Designing a minibinder against YtxJ from Halobacillus

The target was the bacillithiol system protein YtxJ from Halobacillus, or possibly one domain of it, and the binder was a 65-residue miniprotein.

Target sequence: MSIQLLKTKEEFAKVLNNEPIFFLLKHSLTCPISATAESEYEQYSQHSKIPCYELFVQDARELSNQVASDFEVRHQSPQAILFKDQQVAWHDSHGKLTKERLKHAAVEE

Starting binder: GVGNYNEALMKTRQDFEDFFNDVESVMKEDIAEGSKRALRLAREYKRMYERVKRRARRKGFRFDR

Structure prediction before any mutation:
């Protein structure tokens, strides 16, 4: 599946209300680690049954901050978050963001 | 290796703060892993970190780091 871009709080609210399970990746254009995580996320998404979304922190600062505050997940980038039934089921960050890690989270949660 | 990125995109105090927090975390992870590759990456991140601190100071931002 293609990764879908989120920019606004309104777009995120629609996803949260309409998708029973999905991933969100926070990607920072000013973080040297994010490019590797983006590649891993793209590889995972191509064969995933779970919808994959992404935000770019510099383009979606308000949304990024809201996700951290509303769900009490400390902001990091790169950071992947699994949402299930409108709640955070799992998150991880930085060098641990591999396609194997994402597949494991999808199964266990 | 250390991923490609653009330091010139760091415009606001928050951009710098995010960079410092993320790179500090990755350096800690790499040091804890301790492999030859991980320690080499941690040293590269440290050099980058110090360069970006100088850039932040030139732009008038101050950090206790």
């Amino acid at each position: 599946m293609s990764i879908q871009l989120l920019k606004t709080k309104e777009e995120f609210a629609k996803v949260l209300n309409n998708e029973p399970i999905f991933f969100l990746l926070k990607h920072s254009l000013t973080c040297p680690i994010s490019a590797t995580a983006e590649s891993e996320y793209e590889q995972y998404s191509q064969h995933s049954k779970i919808p994959c979304y992404e935000l770019f922190v510099q383009d979606a600062r308000e949304l990024s901050n809201q996700v951290a505050s509303d769900f009490e997940v400390r902001h990091q980038s790169p950071q992947a978050i699994l949402f299930k039934d409108q709640q955070v089921a799992w998150h991880d960050s930085h060098g641990k963001l591999t396609k194997e890690r994402l597949k494991h989270a999808a199964v266990e949660e | 290796g250390v991923g490609n990125y653009n330091e010139a995109l760091m415009k606001t105090r928050q951009d710098f703060e995010d960079f410092f927090n993320d790179v500090e975390s990755v350096m800690k992870e790499d040091i804890a892993e301790g492999s030859k590759r991980a320690l080499r990456l941690a040293r590269e991140y440290k050099r980058m970190y110090e360069r970006v601190k100088r850039r932040a100071r030139r732009k008038g931002f101050r950090f206790d780091r």

The site centred on the target's Leu29–Pro32 loop and the helix following it. To either side lay the stretch from Phe56 to Arg61 and the region around Ser77 and His94. All structures and binding outcomes here were predictions, with nothing measured experimentally.

Each variant was compared with the parent sequence, meaning the best design up to that point. Substitutions always refer to the binder.

1. Asp22Phe/Glu29Asp ranked far worse, and no reliable binding pose emerged. In the binder's first helix, Asp22 had hydrogen-bonded to the target's Ser77 and His94, and Glu29 to His94. Phenylalanine cannot make those side-chain bonds and aspartate has less reach than glutamate, so either substitution could have been responsible.

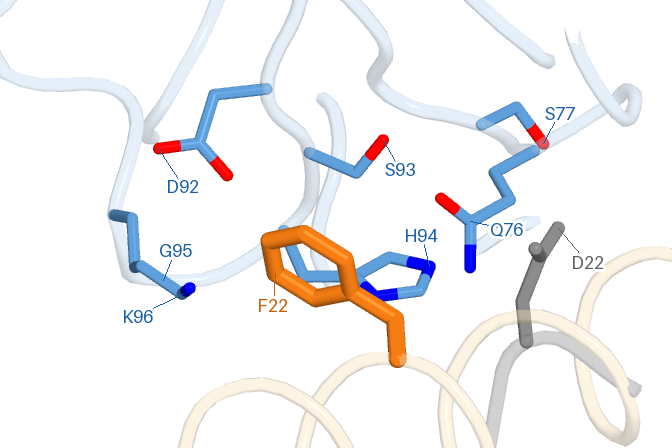
Asp22Phe laid onto the parent's pose near Ser77 and His94, with the old side chain gray, the new one orange and target residues blue. The close-ups each come from a single predicted structure, whose polar contacts are dashed; the text follows the consensus of the predictions, so the two can differ.

2. Tyr5Phe also ranked far worse and could not be placed with confidence. Tyr5, in the binder's N-terminal loop, had rested against the target's Cys31 and Pro32. Only a hydroxyl was removed, and it had shown no hydrogen bond to the target, so the contacts did not explain the loss.

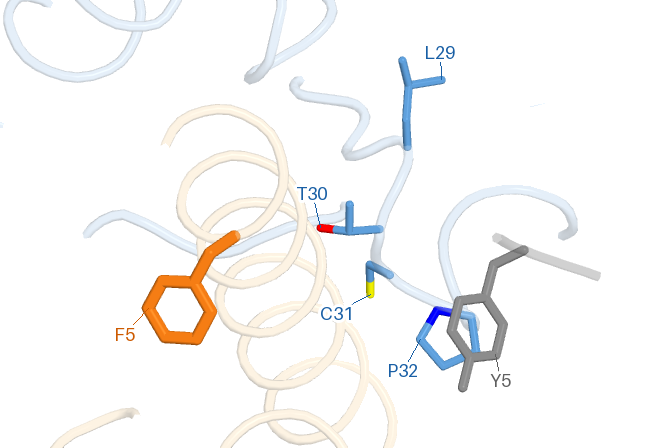
Tyr5Phe laid onto the parent's pose beside the target's Leu29–Pro32 loop.

3. Val2Ile/Gly3Arg ranked better and became the parent sequence. Gly3's backbone hydrogen bond to the target's Pro32 gave way to an arginine lying against Leu29 and Phe56 and forming a salt bridge with Asp59. Binder Asn6 gained a backbone bond to the target's Leu29, while Ile2 made no consistent contact. Arginine's long stem and charged tip plausibly suited this mixed surface, though the pair was not separated here.

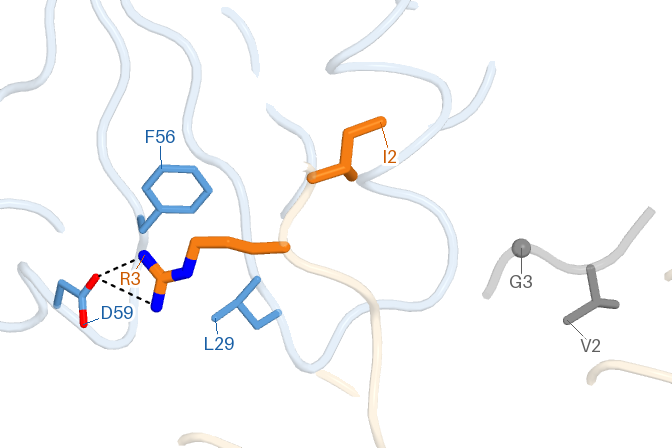
Val2Ile/Gly3Arg near the target's Leu29, Phe56 and Asp59, with the old binder laid onto the new pose.

4. Leu9Ala/Ser25Ala was expected to be a stronger binder and was carried forward. Ala9 kept leucine's contact with the target's Leu29. In the first helix, Ala25 settled against the target's His94, which serine had only grazed, and binder Ile2 reached the target's Glu38. Alanine's preference for helices may have helped at position 25, but neither substitution was tested alone.

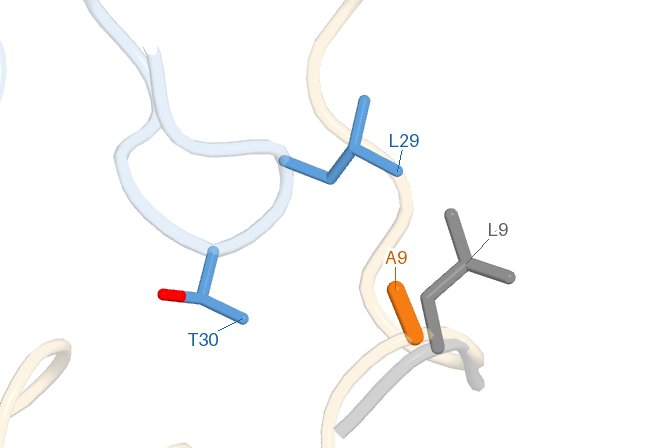
Leu9Ala beside the target's Leu29 and Thr30.

5. With Phe19Thr, the design ranked worse. Threonine, in the first helix, made a hydrogen bond to the target's Thr30, but both position 19 and binder Val23 lost contact with Pro32. The new bond apparently did not make up for the missing aromatic bulk.

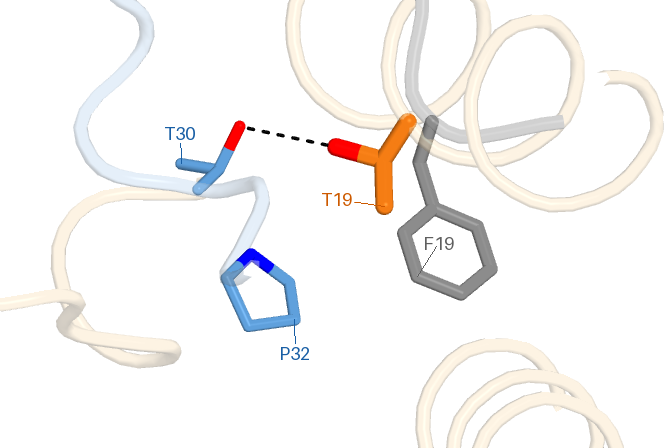
Phe19Thr near the target's Thr30 and Pro32.

6. Asn4Arg ranked better and was kept. This loop position remained peripheral: asparagine had brushed the target's Leu29 and Ala35, and arginine brushed only Leu29. Added positive charge might suit the acidic residues around the site, but no new contact accounted for the gain.

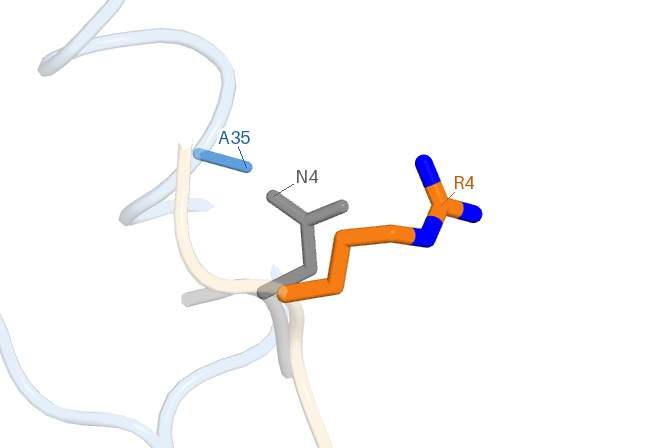
Asn4Arg with the target's Ala35.

7. Asp15Ser/Tyr45Ile ranked far worse, with no dependable pose. Asp15, in the first helix, had touched the target's Thr30 and formed a salt bridge with Arg61. Tyr45, in the second helix, had covered the target's Pro32 and Ile33. The variant gave up a charge and an aromatic ring together, so the cause remained ambiguous.

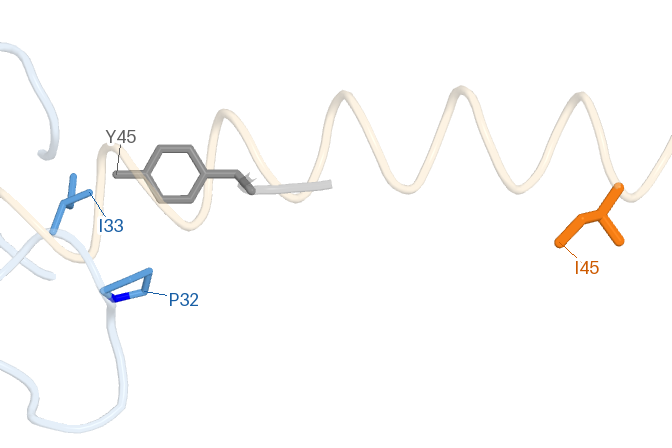
Tyr45Ile laid onto the parent's pose near the target's Pro32 and Ile33.

8. Phe19Ile was expected to be a far weaker binder. Isoleucine met the target's Thr30 instead of Pro32, and binder Ile2, Asp22 and Val23 lost their respective contacts with Ala35, Cys31 and Pro32. Hydrophobicity alone was therefore not enough. Threonine and isoleucine are both smaller than phenylalanine and branch near the backbone, which may have disturbed how the helix sat.

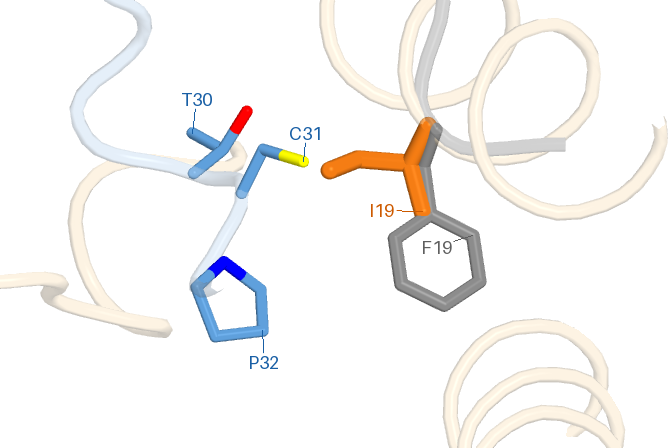
Phe19Ile beside the target's Thr30, Cys31 and Pro32.

9. Met10Ile/Gln14Asp ranked better, giving a new parent sequence. Ile10, in the binder's loop, kept methionine's contact with the target's Thr30. In the first helix, Gln14 had lain against the target's Arg61 and bonded to Asn65, whereas Asp14 scarcely reached Arg61. Binder Asp22 picked up the target's Gln76, while Phe19 left Pro32 and Tyr45 left Ile33. A stiffer side chain at 10 or negative charge near Arg61 might have helped, but the contacts gave no clear answer.

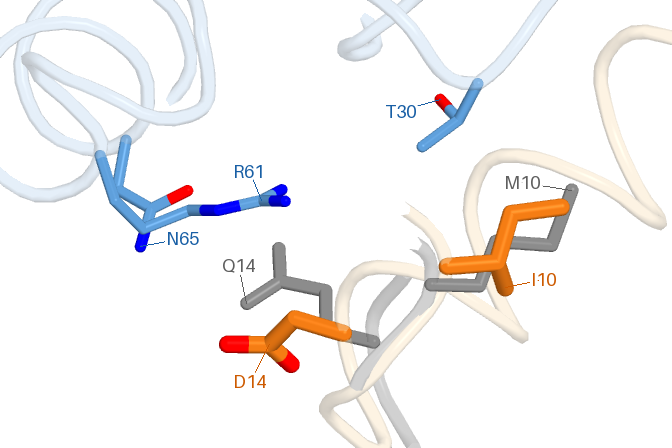
Met10Ile/Gln14Asp near the target's Thr30, Arg61 and Asn65.

10. Asp14Trp ranked about the same, so the parent sequence stayed. Tryptophan lay against the target's Arg61 more fully than aspartate had, and binder Arg3 added packing with the target's His27. The extra contact brought no predicted benefit, perhaps because it merely offset the lost charge.

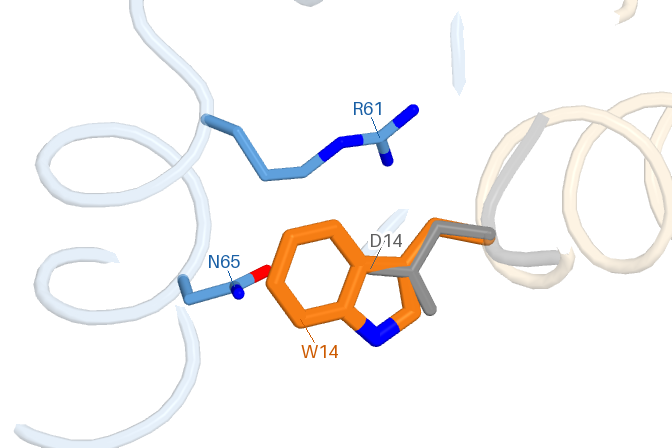
Asp14Trp near the target's Arg61 and Asn65.

11. Asp15Tyr ranked far worse and left the pose uncertain. In the parent sequence, Asp15 touched the target's Thr30, hydrogen-bonded to Gln58 and paired with Arg61. A bulky, neutral ring could not form that salt bridge and may also have crowded the spot.

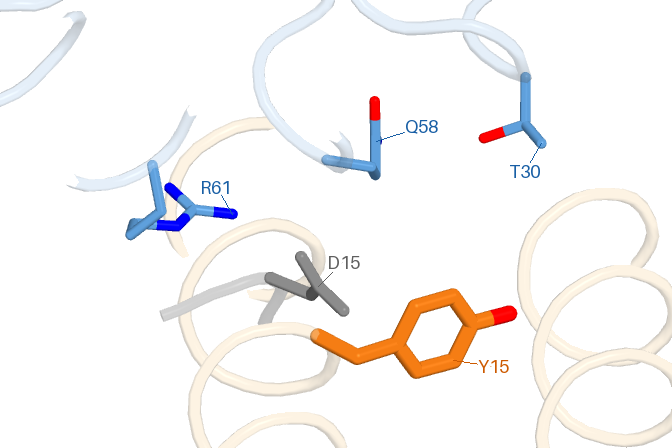
Asp15Tyr among the target's Thr30, Gln58 and Arg61.

12. Asp15Asn was likewise expected to be a far weaker binder, again without a trustworthy pose. Asparagine is nearly the size of aspartate and can still hydrogen-bond, but it is neutral. Together with the serine and tyrosine variants, this pointed to the negative charge facing the target's Arg61 as the important feature.

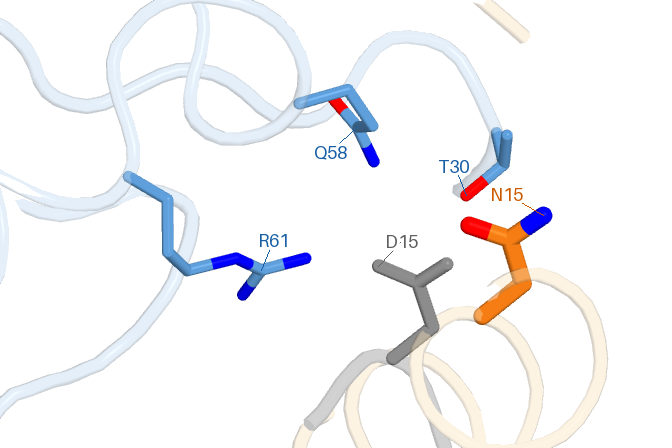
Asp15Asn among the target's Thr30, Gln58 and Arg61.

13. Arg3Gly/Asp14Gln, which restored two starting residues, ranked far worse. Gly3 retained a backbone hydrogen bond to the target's His27 but lost the Leu29 and Phe56 packing and the Asp59 salt bridge. Binder Ile2 slipped off the target's Ala35 and Ser39, and Asp15 lost its bond to Gln58. Renewed contact of Gln14 with the target's Arg61, and of Tyr45 with Ile33, did not compensate.

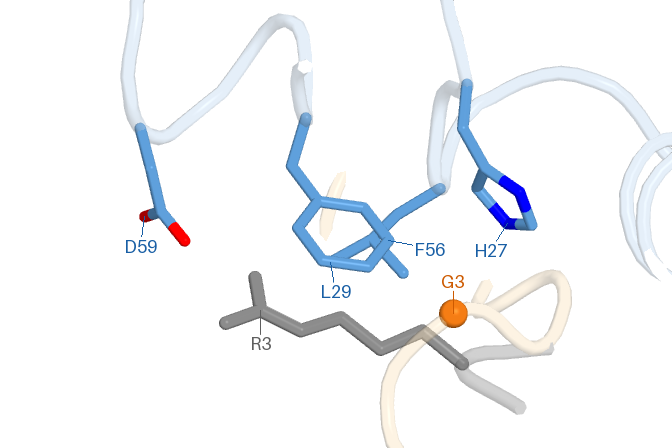
Arg3Gly near the target's His27, Leu29, Phe56 and Asp59.

14. For Ile2Phe/Arg3Lys, the ranking was worse. Lysine preserved arginine's contacts, including the salt bridge to the target's Asp59, while Phe2 kept Ala35 and Glu38 but missed Ser39. Farther away, binder Asp15 and Asp22 lost the target's Gln58 and Gln76, respectively. Either substitution could have shifted the fit.

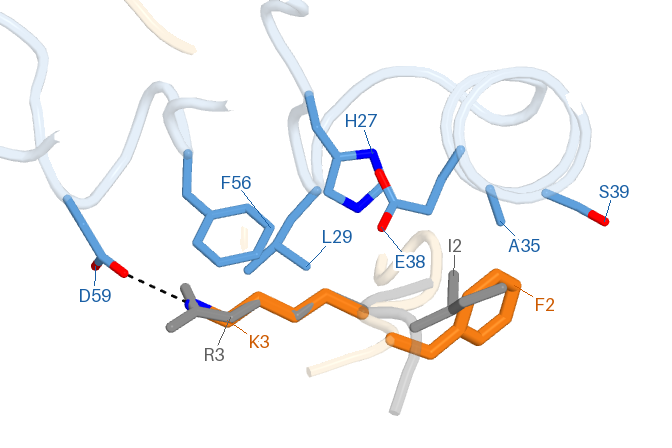
Ile2Phe/Arg3Lys with the target's Leu29, Ala35, Glu38, Ser39, Phe56 and Asp59.

15. Arg3Gly alone was expected to be a weaker binder. Glycine only skimmed the target's His27 and Leu29, leaving Phe56 and Asp59 unengaged, and binder Ile2 and Asp22 lost contact with Ser39 and Gln76. This isolated the value of Arg3. The drop was smaller than in variant 13, suggesting that Asp14Gln had added to that loss.

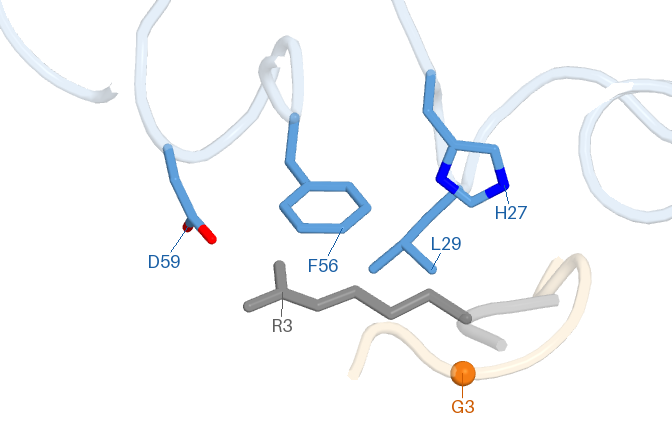
Arg3Gly on its own near the target's His27, Leu29, Phe56 and Asp59.

16. Met48Phe left the ranking essentially unchanged and was not adopted. Both side chains reached from the second helix to the target's Pro32, and binder Tyr45 regained contact with Ile33. Either hydrophobic residue seemed adequate here.

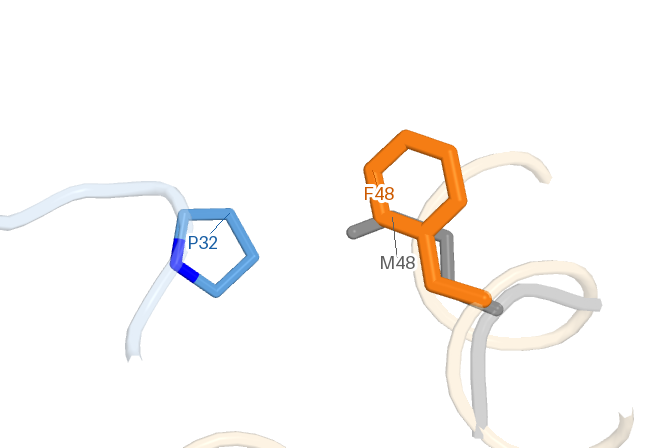
Met48Phe against the target's Pro32.

17. Asp14Ala/Glu29Val ranked worse. Ala14, like aspartate, hardly met the target's Arg61, and valine could not keep Glu29's hydrogen bond to the target's Gly95 backbone. Binder Asp15, Asp22 and Ala25 also lost contacts with Gln58, Gln76 and His94, respectively. The helix may have loosened along the target, though the two substitutions could not be disentangled.

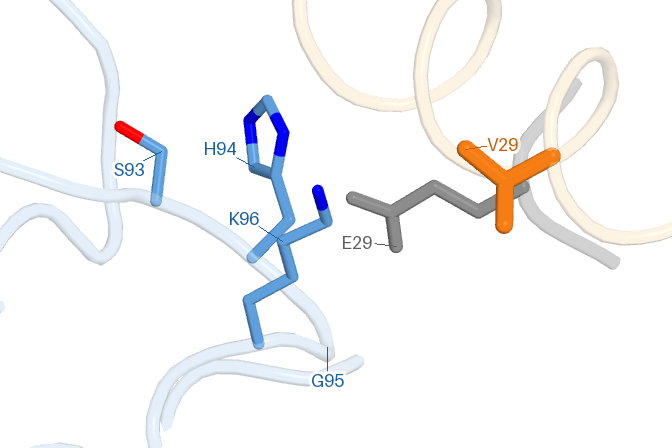
Glu29Val beside the target's Ser93, His94, Gly95 and Lys96.

18. Tyr5Pro was expected to be a weaker binder. Tyrosine had covered the target's Thr30, Cys31 and Pro32. Proline gave up Thr30 but added Leu29, Ser34 and Ala35, while binder Asp22 lost the target's Gln76. Touching more residues did not help, and as with phenylalanine, the contacts left the preference for tyrosine unexplained.

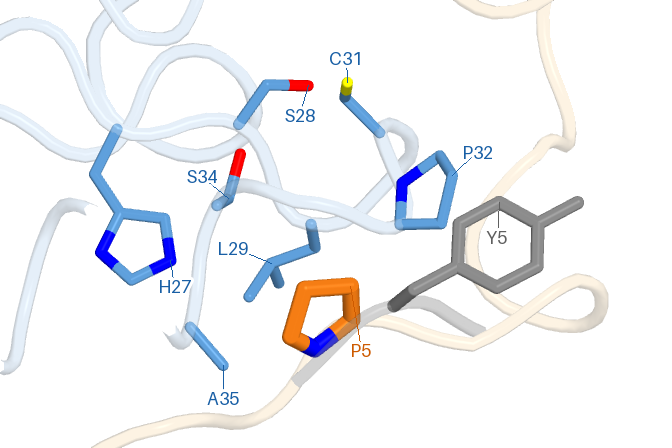
Tyr5Pro near the target's Leu29, Cys31, Pro32, Ser34 and Ala35.

The best design overall was variant 9, which carried Val2Ile/Gly3Arg/Asn4Arg/Leu9Ala/Met10Ile/Gln14Asp/Ser25Ala. It ranked far better than the starting binder and had a confidently predicted interface.

Final binder: GIRRYNEAAIKTRDDFEDFFNDVEAVMKEDIAEGSKRALRLAREYKRMYERVKRRARRKGFRFDR

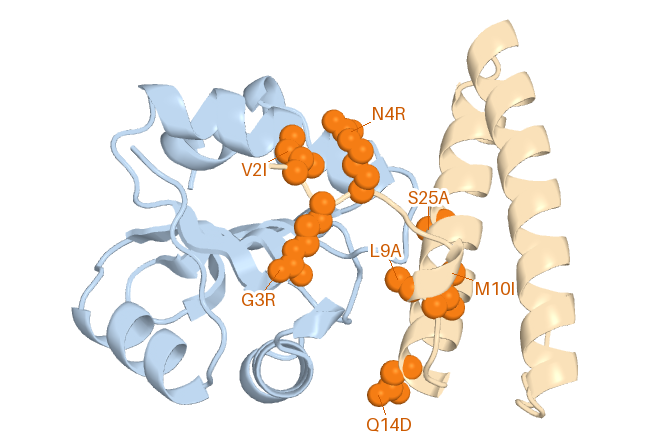
The whole final complex, with the target pale blue, the binder pale orange and side chains that differ from the start as orange spheres.

The predictions favored a binder that wrapped the target's Leu29–Ile33 stretch in largely hydrophobic side chains, supplied by Tyr5, Ala9, Ile10, Val23, Val26, Tyr45 and Met48. Position 48 accepted phenylalanine too, but position 5 did best with tyrosine. Phe19 was also preferred, although it made no steady target contact in the final model and may have supported the binder's shape.

Around that centre, the predictions favored charges matched to the target. The clearest cases were Asp15 facing the target's Arg61 and Arg3 spanning Leu29, Phe56 and Asp59. Binder Asp18 engaged the target's Arg61 and His75 but was never varied. Asp22 bonded to the target's Ser77 and His94, Glu29 bonded to Gly95, and Ile2 and Ala25 added packing, though these four were only changed in pairs. Arg4 helped without a clear contact.

The substitutions to avoid, going by these predictions, were a neutral residue at 15, glycine at 3, threonine or isoleucine at 19, and phenylalanine or proline at 5. Extra contact alone, as with tryptophan at 14, was not enough to improve the ranking.